Q: A methionine on a helix of the target, the FlgN protein from Lactobacillales, lies against both helices of a 73-residue minibinder. I want to know how substitutions around it, and along the rest of the site, affect the design.

The target is: MTEREFERQLQRFFRLLVKEKEYLIKGQGEKLIELVEKKEGFVPVIESYEGNLTDKCRELIQQIQRQQQENLLLTEQALSYQKTLMDAVKDNIQPAANTYSKYTEKATVQTAIIDQKI

The starting binder is: PTNESILKLAQDSLKKAQEVLAILKGKLAKYQNEGNIKLSKETEKLIAYVEDHIANFELYIPIIKKFMKIQKF

Structure prediction before any mutation:
């Protein structure tokens, strides 16, 4: 694989990470699963490259590293939101008759509004 | 945040959701034994909601582990 070919592969990988950010923000979990499979396809390409790193390749690697960290933070935020929703469900299933009807109504509303699935 | 901390967050969240599901299943069995159709149906809806969350966490954990494996950069 030539230096220019490796550069193109890095650009494709970076574009996948930008799409990953968009899907994380929009809560599109089905598309995130598909995207992970595409990212896995780049692992052997990146790991097998033994050539020189051009200045452009080094710049792309830095952009990739920054985008991966941003996507990691977005993933943490999405998981924390889902955990907060589950904490709310747990708190509302306490043994008190009048709170049970509230749980059912709240759970139905949350199902209807949830756009972000991770 | 690190891949390890996010994996722990996902695993801890899954464990909590499983605890909630166990509580709800116990309540369902009670209401079914009492013949309480209204509370049984309401509890089934909550169980379905919690099961959707569990499925999401179970889906995401392997994805996070794959990130840890391929995070060369």
């Amino acid at each position: 694989m030539t230096e220019r070919e490796f550069e193109r592969q890095l650009q494709r990988f970076f574009r996948l990470l930008v799409k990953e950010k968009e899907y994380l923000i929009k809560g599109q979990g089905e598309k995130l699963i598909e995207l992970v499979e595409k990212k896995e396809g780049f692992v052997p390409v990146i790991e097998s490259y033994e050539g020189n790193l051009t200045d452009k390749c080094r710049e792309l690697i830095q952009q990739i590293q920054r985008q991966q960290q941003e996507n990691l933070l977005l993933t943490e935020q999405a998981l924390s939101y889902q955990k907060t929703l589950m904490d709310a469900v747990k708190d509302n299933i306490q043994p008190a008759a009048n709170t049970y009807s509230k749980y059912t109504e709240k759970a139905t509303v949350q199902t209807a509004i949830i756009d972000q699935k991770i | 945040p690190t891949n390890e901390s996010i994996l722990k967050l996902a695993q801890d969240s899954l464990k909590k959701a499983q605890e909630v599901l166990a509580i709800l299943k116990g309540k369902l069995a009670k209401y079914q034994n009492e013949g309480n159709i209204k509370l049984s149906k309401e509890t089934e809806k909550l169980i379905a909601y919690v099961e959707d969350h569990i499925a999401n966490f179970e889906l995401y954990i392997p994805i996070i582990k794959k990130f840890m494996k391929i995070q060369k950069f």

A: Every structure and binding effect here is computed, and none is measured. That methionine is target M86, on a helical face it shares with L72, L79, V89 and I93.

Q: Does L to K at position 39 strengthen the binder's hold on the target?

A: No, predicted binding stays roughly where it was. Neither side chain makes steady contact with the target from this spot on the binder's second helix. The leucine stays.

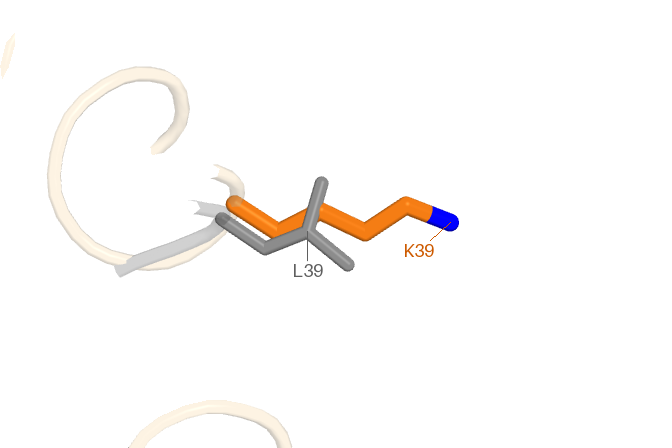
L to K at position 39, with the old side chain gray and the new one orange; target residues, blue in close-ups, are too distant to appear. These views use one predicted model apiece and draw its polar contacts as dashes; the description keeps to bonds found in a majority of the models.

Q: What does K to L at position 16 do to affinity?

A: It raises predicted affinity greatly. On the binder's first helix, the lysine forms a salt bridge with target D87 but sits near the like charge of target K83. Leucine instead rests against target M86 and D87. Removing the repulsion and covering the methionine probably outweigh the lost bridge. This becomes the best design so far.

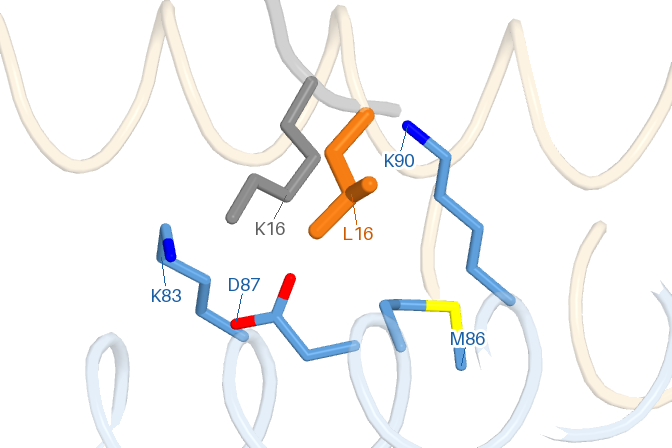
K to L at position 16, with target K83, M86, D87 and K90.

Q: Should I expect I to F at position 6 to leave binding intact, or change it?

A: Expect a large change for the worse. Both side chains lie against target L72 and E76, but with phenylalanine, binder P1 loses target L72, L73 and E76. The larger ring may displace the start of the chain.

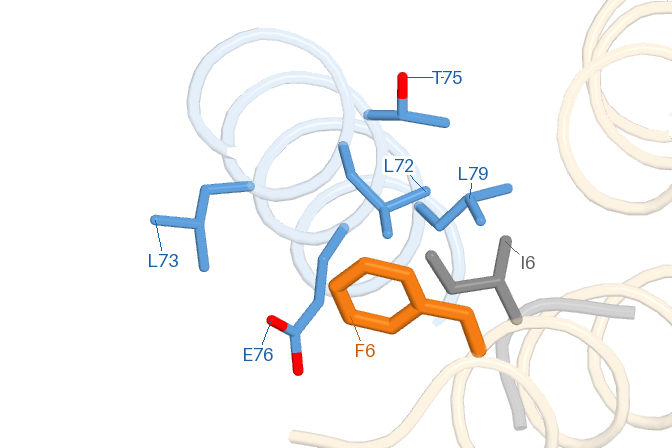
I to F at position 6, with target L72, L73, T75, E76 and L79.

Q: Do K to L at position 27 and H to N at position 53 together tighten the hold?

A: No, modelled binding is about the same. Binder position 27 gives up a hydrogen bond to the backbone of target I93 and meets target A96 and A97. Binder position 53 keeps target M86 but loses Q82. Neither substitution is carried forward.

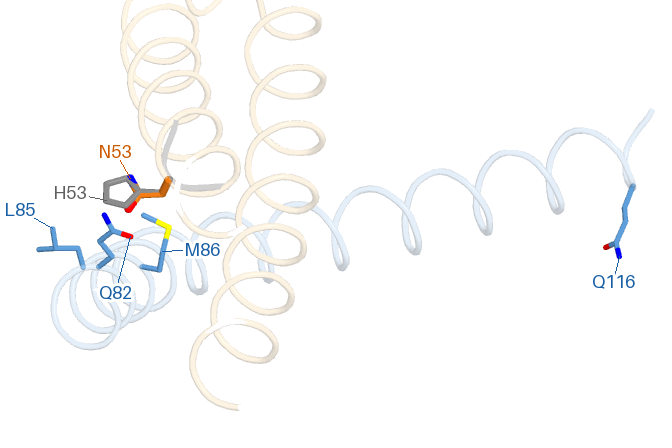
H to N at position 53, with target Q82, L85, M86 and Q116.

Q: What happens to affinity with V to L at position 50?

A: It is predicted to fall sharply. Leucine still touches target M86 from the second helix, but binder Y49 loses that methionine, and binder V20 and Y60 lose target V89 and L32, respectively. The space seems too tight for an extra carbon.

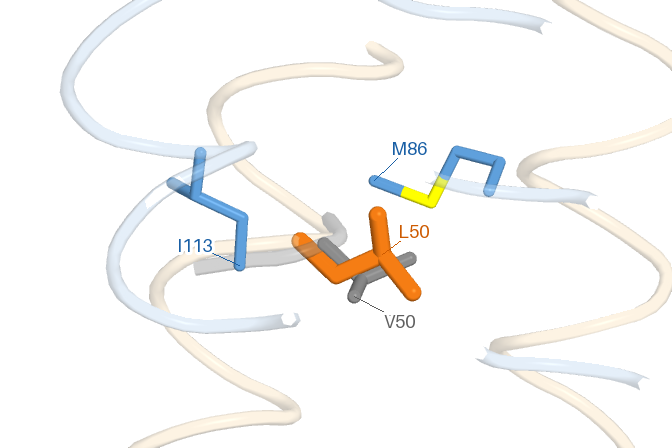
V to L at position 50, with target M86 and I113.

Q: Would N to H at position 56 preserve binding or alter it?

A: Alter it, for the worse, in the prediction. Asparagine only grazes target Q82, whereas histidine hydrogen-bonds to it. Binder P1 loses target L72 some way off, but the local contacts don't explain the decline.

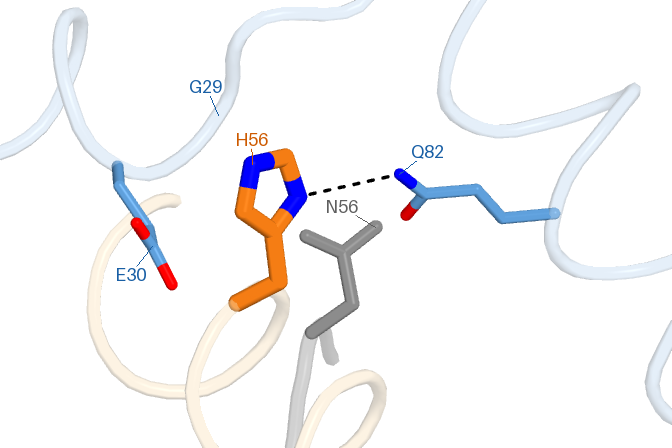
N to H at position 56, with target G29, E30 and Q82.

Q: Does P to H at position 1 strengthen binding?

A: No, predicted binding gets weaker. Proline tucks the binder's tip against target L72, L73 and E76, while histidine merely brushes E76. Binder I63 and F67 also lose target I33 and V36, respectively.

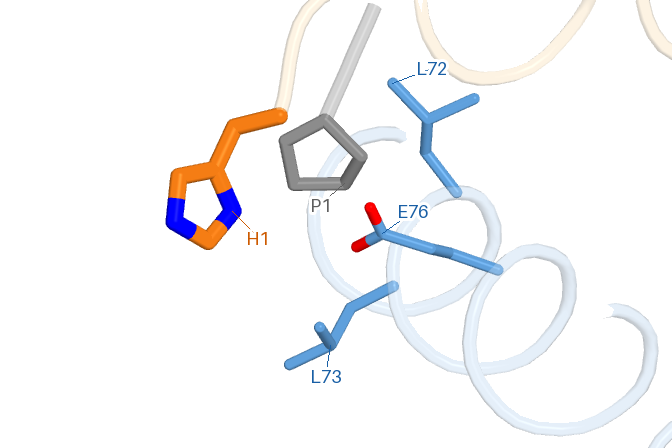
P to H at position 1, with target L72, L73 and E76.

Q: What does I to Q at position 6 do to affinity?

A: It lowers computed affinity. Glutamine hydrogen-bonds to target E76 and the backbone of L72, and reaches T75 and L79. Polar groups must shed water to form such bonds, so these may be a poor trade for isoleucine's compact nonpolar fit.

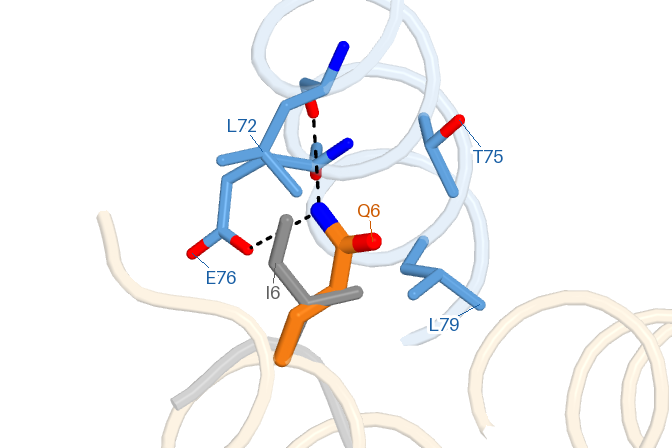
I to Q at position 6, with target L72, T75, E76 and L79.

Q: Should I expect P to K at position 1 to leave binding intact?

A: No, expect it to worsen. Lysine finds no lasting partner on the target. Like histidine, it gives up proline's packing, which suggests that the small, rigid ring suits the target's two leucines here.

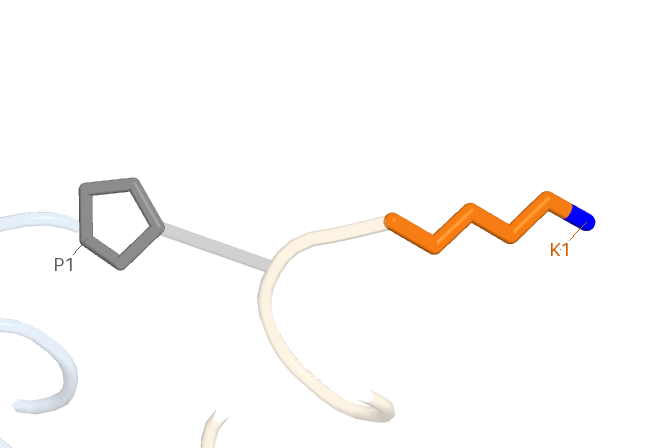
P to K at position 1, with no target residue near enough to draw.

Q: Do L to F at position 9 and L to R at position 46 improve the grip?

A: No, the modelled grip weakens. Binder position 9 keeps target L79 and S80 and swaps E76 for K83. At binder position 46, leucine's contact with target V89 gives way to an arginine that hardly reaches target I93. Either substitution could be responsible.

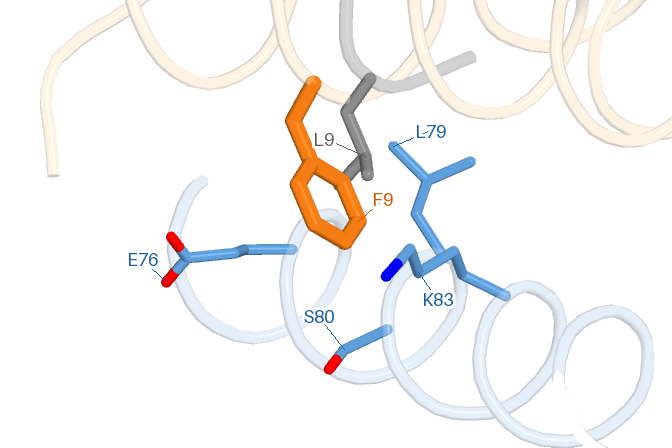
L to F at position 9, with target E76, L79, S80 and K83.

Q: How does I to K at position 6 affect affinity?

A: Predicted affinity drops steeply. Lysine still lies against target L72 and E76, but forms no salt bridge with the glutamate. Binder P1 loses its contacts, as it does with phenylalanine here, so isoleucine's shape may help seat the tip.

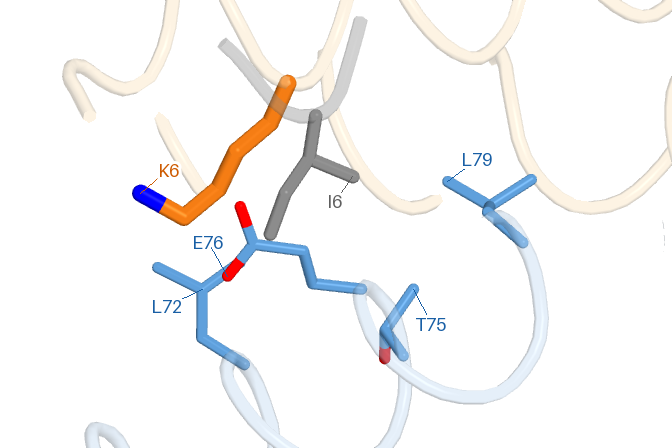
I to K at position 6, with target L72, T75, E76 and L79.

Q: Would A to W at position 17 leave binding as it is, or change it?

A: Change it, and the prediction is far worse. Both residues touch target M86, but with tryptophan the binder shifts, and its A10 and V20 lose target L79 and V89, respectively. Despite new contacts elsewhere, the ring probably acts as a wedge where a methyl group fits.

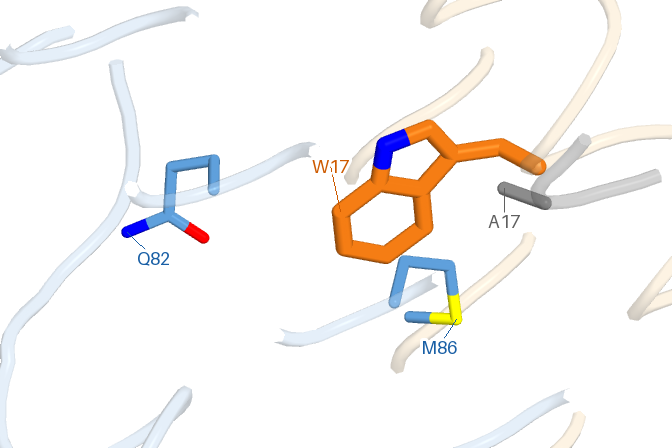
A to W at position 17, with target Q82 and M86.

Q: Does D to L at position 52 make the binder hold on more firmly?

A: No, computed binding weakens. Neither residue steadily touches the target. Binder P1 loses target L72 and binder F67 loses target V36, but nothing at the substituted position accounts for the result.

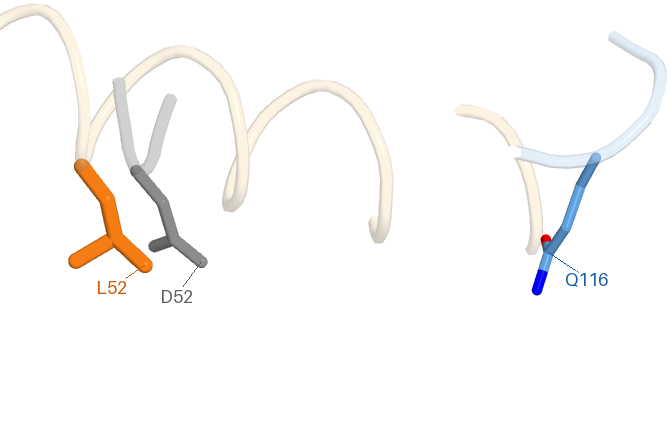
D to L at position 52, with target Q116.

Q: What does Y to M at position 60 do to affinity?

A: It raises predicted affinity. From the second helix, tyrosine touches target L32 and L79, whereas methionine keeps only L32. A flexible nonpolar chain may settle there more easily than a rigid ring bearing a hydroxyl, though the contacts alone don't show why. M60 joins L16 in the best design so far.

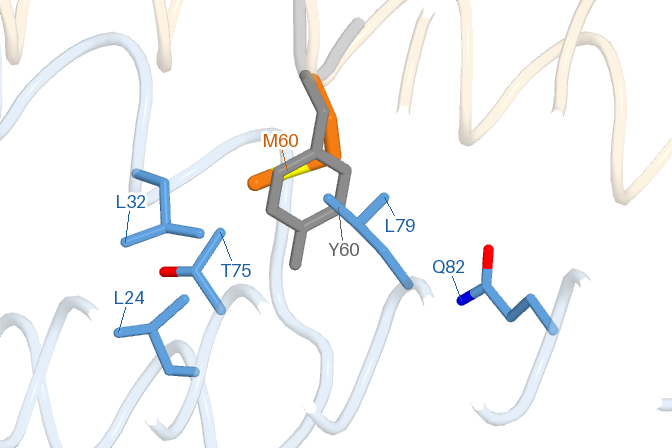
Y to M at position 60, with target L24, L32, T75, L79 and Q82.

Q: Should I expect H to W at position 53, with L to Y at position 59, to change binding?

A: Yes, expect a change for the worse. Binder W53 hydrogen-bonds to target Q82 and keeps M86 but loses L85. Binder Y59 keeps target I33 but loses G29. Added bulk is a plausible cause, though this trial cannot say at which position.

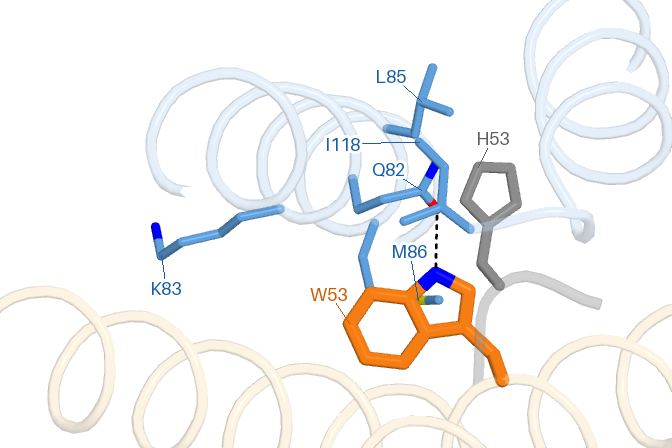
H to W at position 53, with target Q82, K83, L85, M86 and I118.

Q: Do N to I at position 3 and F to Q at position 67 strengthen the hold?

A: Yes, they strengthen predicted binding. Binder I3 nestles against target L72, which asparagine only skims. Binder Q67 trades phenylalanine's contacts with target E20 and V36 for hydrogen bonds to target K39 and Q68. Binder K66 also gains a salt bridge with target E37. Each new side chain seems to match its surroundings, but neither can be credited alone. Both enter the best design so far.

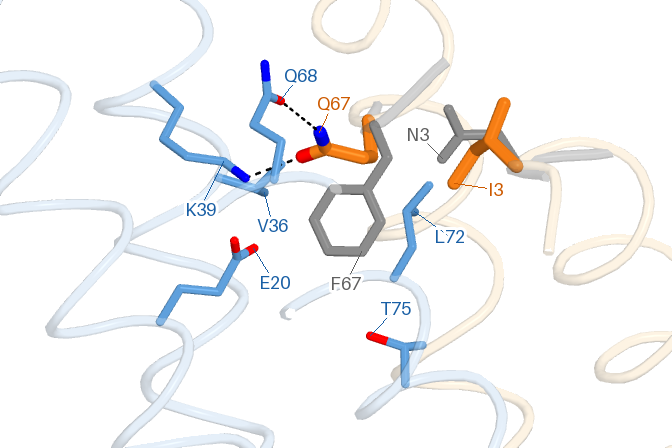
F to Q at position 67 and N to I at position 3, with target E20, V36, K39, Q68 and L72.

Q: What do A to Y at position 10 and V to W at position 50 do to affinity?

A: They lower modelled affinity greatly. Binder Y10 still meets target L79, and binder W50 adds target V89 to M86. However, the binder moves, and its I3 and I6 come off target L72. Large rings in place of small residues probably crowd the interface.

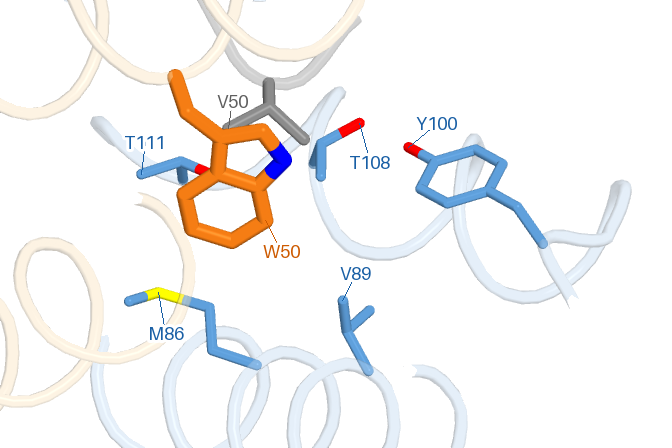
V to W at position 50, with target M86, V89, Y100, T108 and T111.

Q: Would L to Q at position 9, with L to K at position 24, leave binding intact or change it?

A: It is predicted to become much worse. Binder Q9 retains target L79 but loses E76 and S80. Binder K24 leaves target I93 for V89, hydrogen-bonding to its backbone. Losing nonpolar surface toward both ends of the first helix is the likely cost, with each substitution's share unknown.

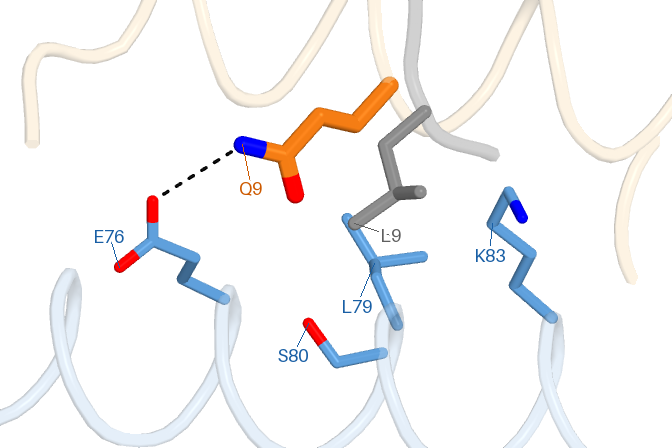
L to Q at position 9, with target E76, L79, S80 and K83.

Q: Does H to N at position 53, on its own, strengthen binding?

A: No, predicted binding holds about steady. Asparagine keeps target M86 while losing L85 and the hydrogen bond to Q82, so those contacts appear dispensable. The histidine stays.

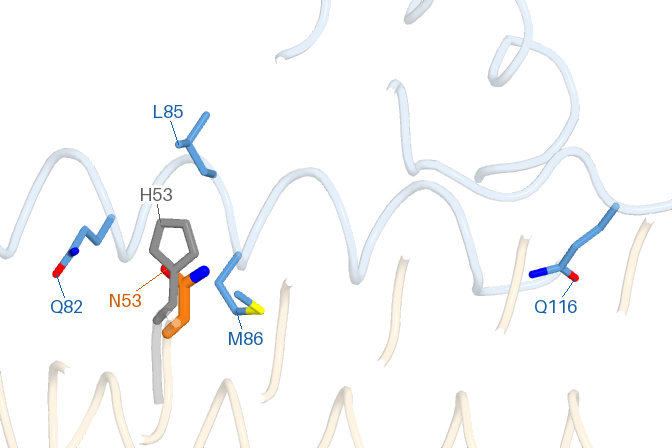
H to N at position 53, with target Q82, L85, M86 and Q116.

Q: Which design comes out best overall?

A: The one combining N to I at position 3, K to L at position 16, Y to M at position 60 and F to Q at position 67. It is predicted to bind far better than the start, with a confidently modelled interface.

Its sequence is: PTIESILKLAQDSLKLAQEVLAILKGKLAKYQNEGNIKLSKETEKLIAYVEDHIANFELMIPIIKKQMKIQKF

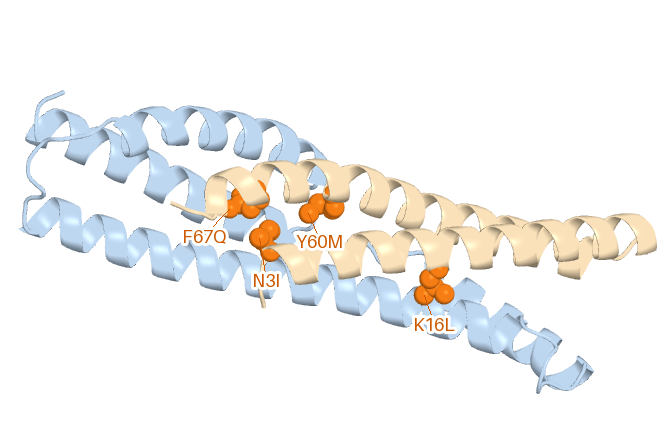
The whole final complex, with the target pale blue, the binder pale orange and the side chains that differ from the start as orange spheres.

Q: So what does this target want from a binder?

A: The predictions favor close nonpolar packing along the target helix from L72 to I93. Around target M86, that means leucine at binder position 16, avoiding a positive charge beside target K83, and small residues at binder A17 and V50. Near target L72, they favor binder P1 and I6 over every replacement tried, and beside target L32, methionine over tyrosine at binder position 60.

On evidence from paired substitutions only, they also favor binder I3, L9, A10 and L24 for packing, and a polar Q67 facing target K39 and Q68. Binder position 53 accepts histidine or asparagine. They argue against adding bulk where the helices already meet closely, and against giving up snug nonpolar contacts on the first helix to gain a hydrogen bond.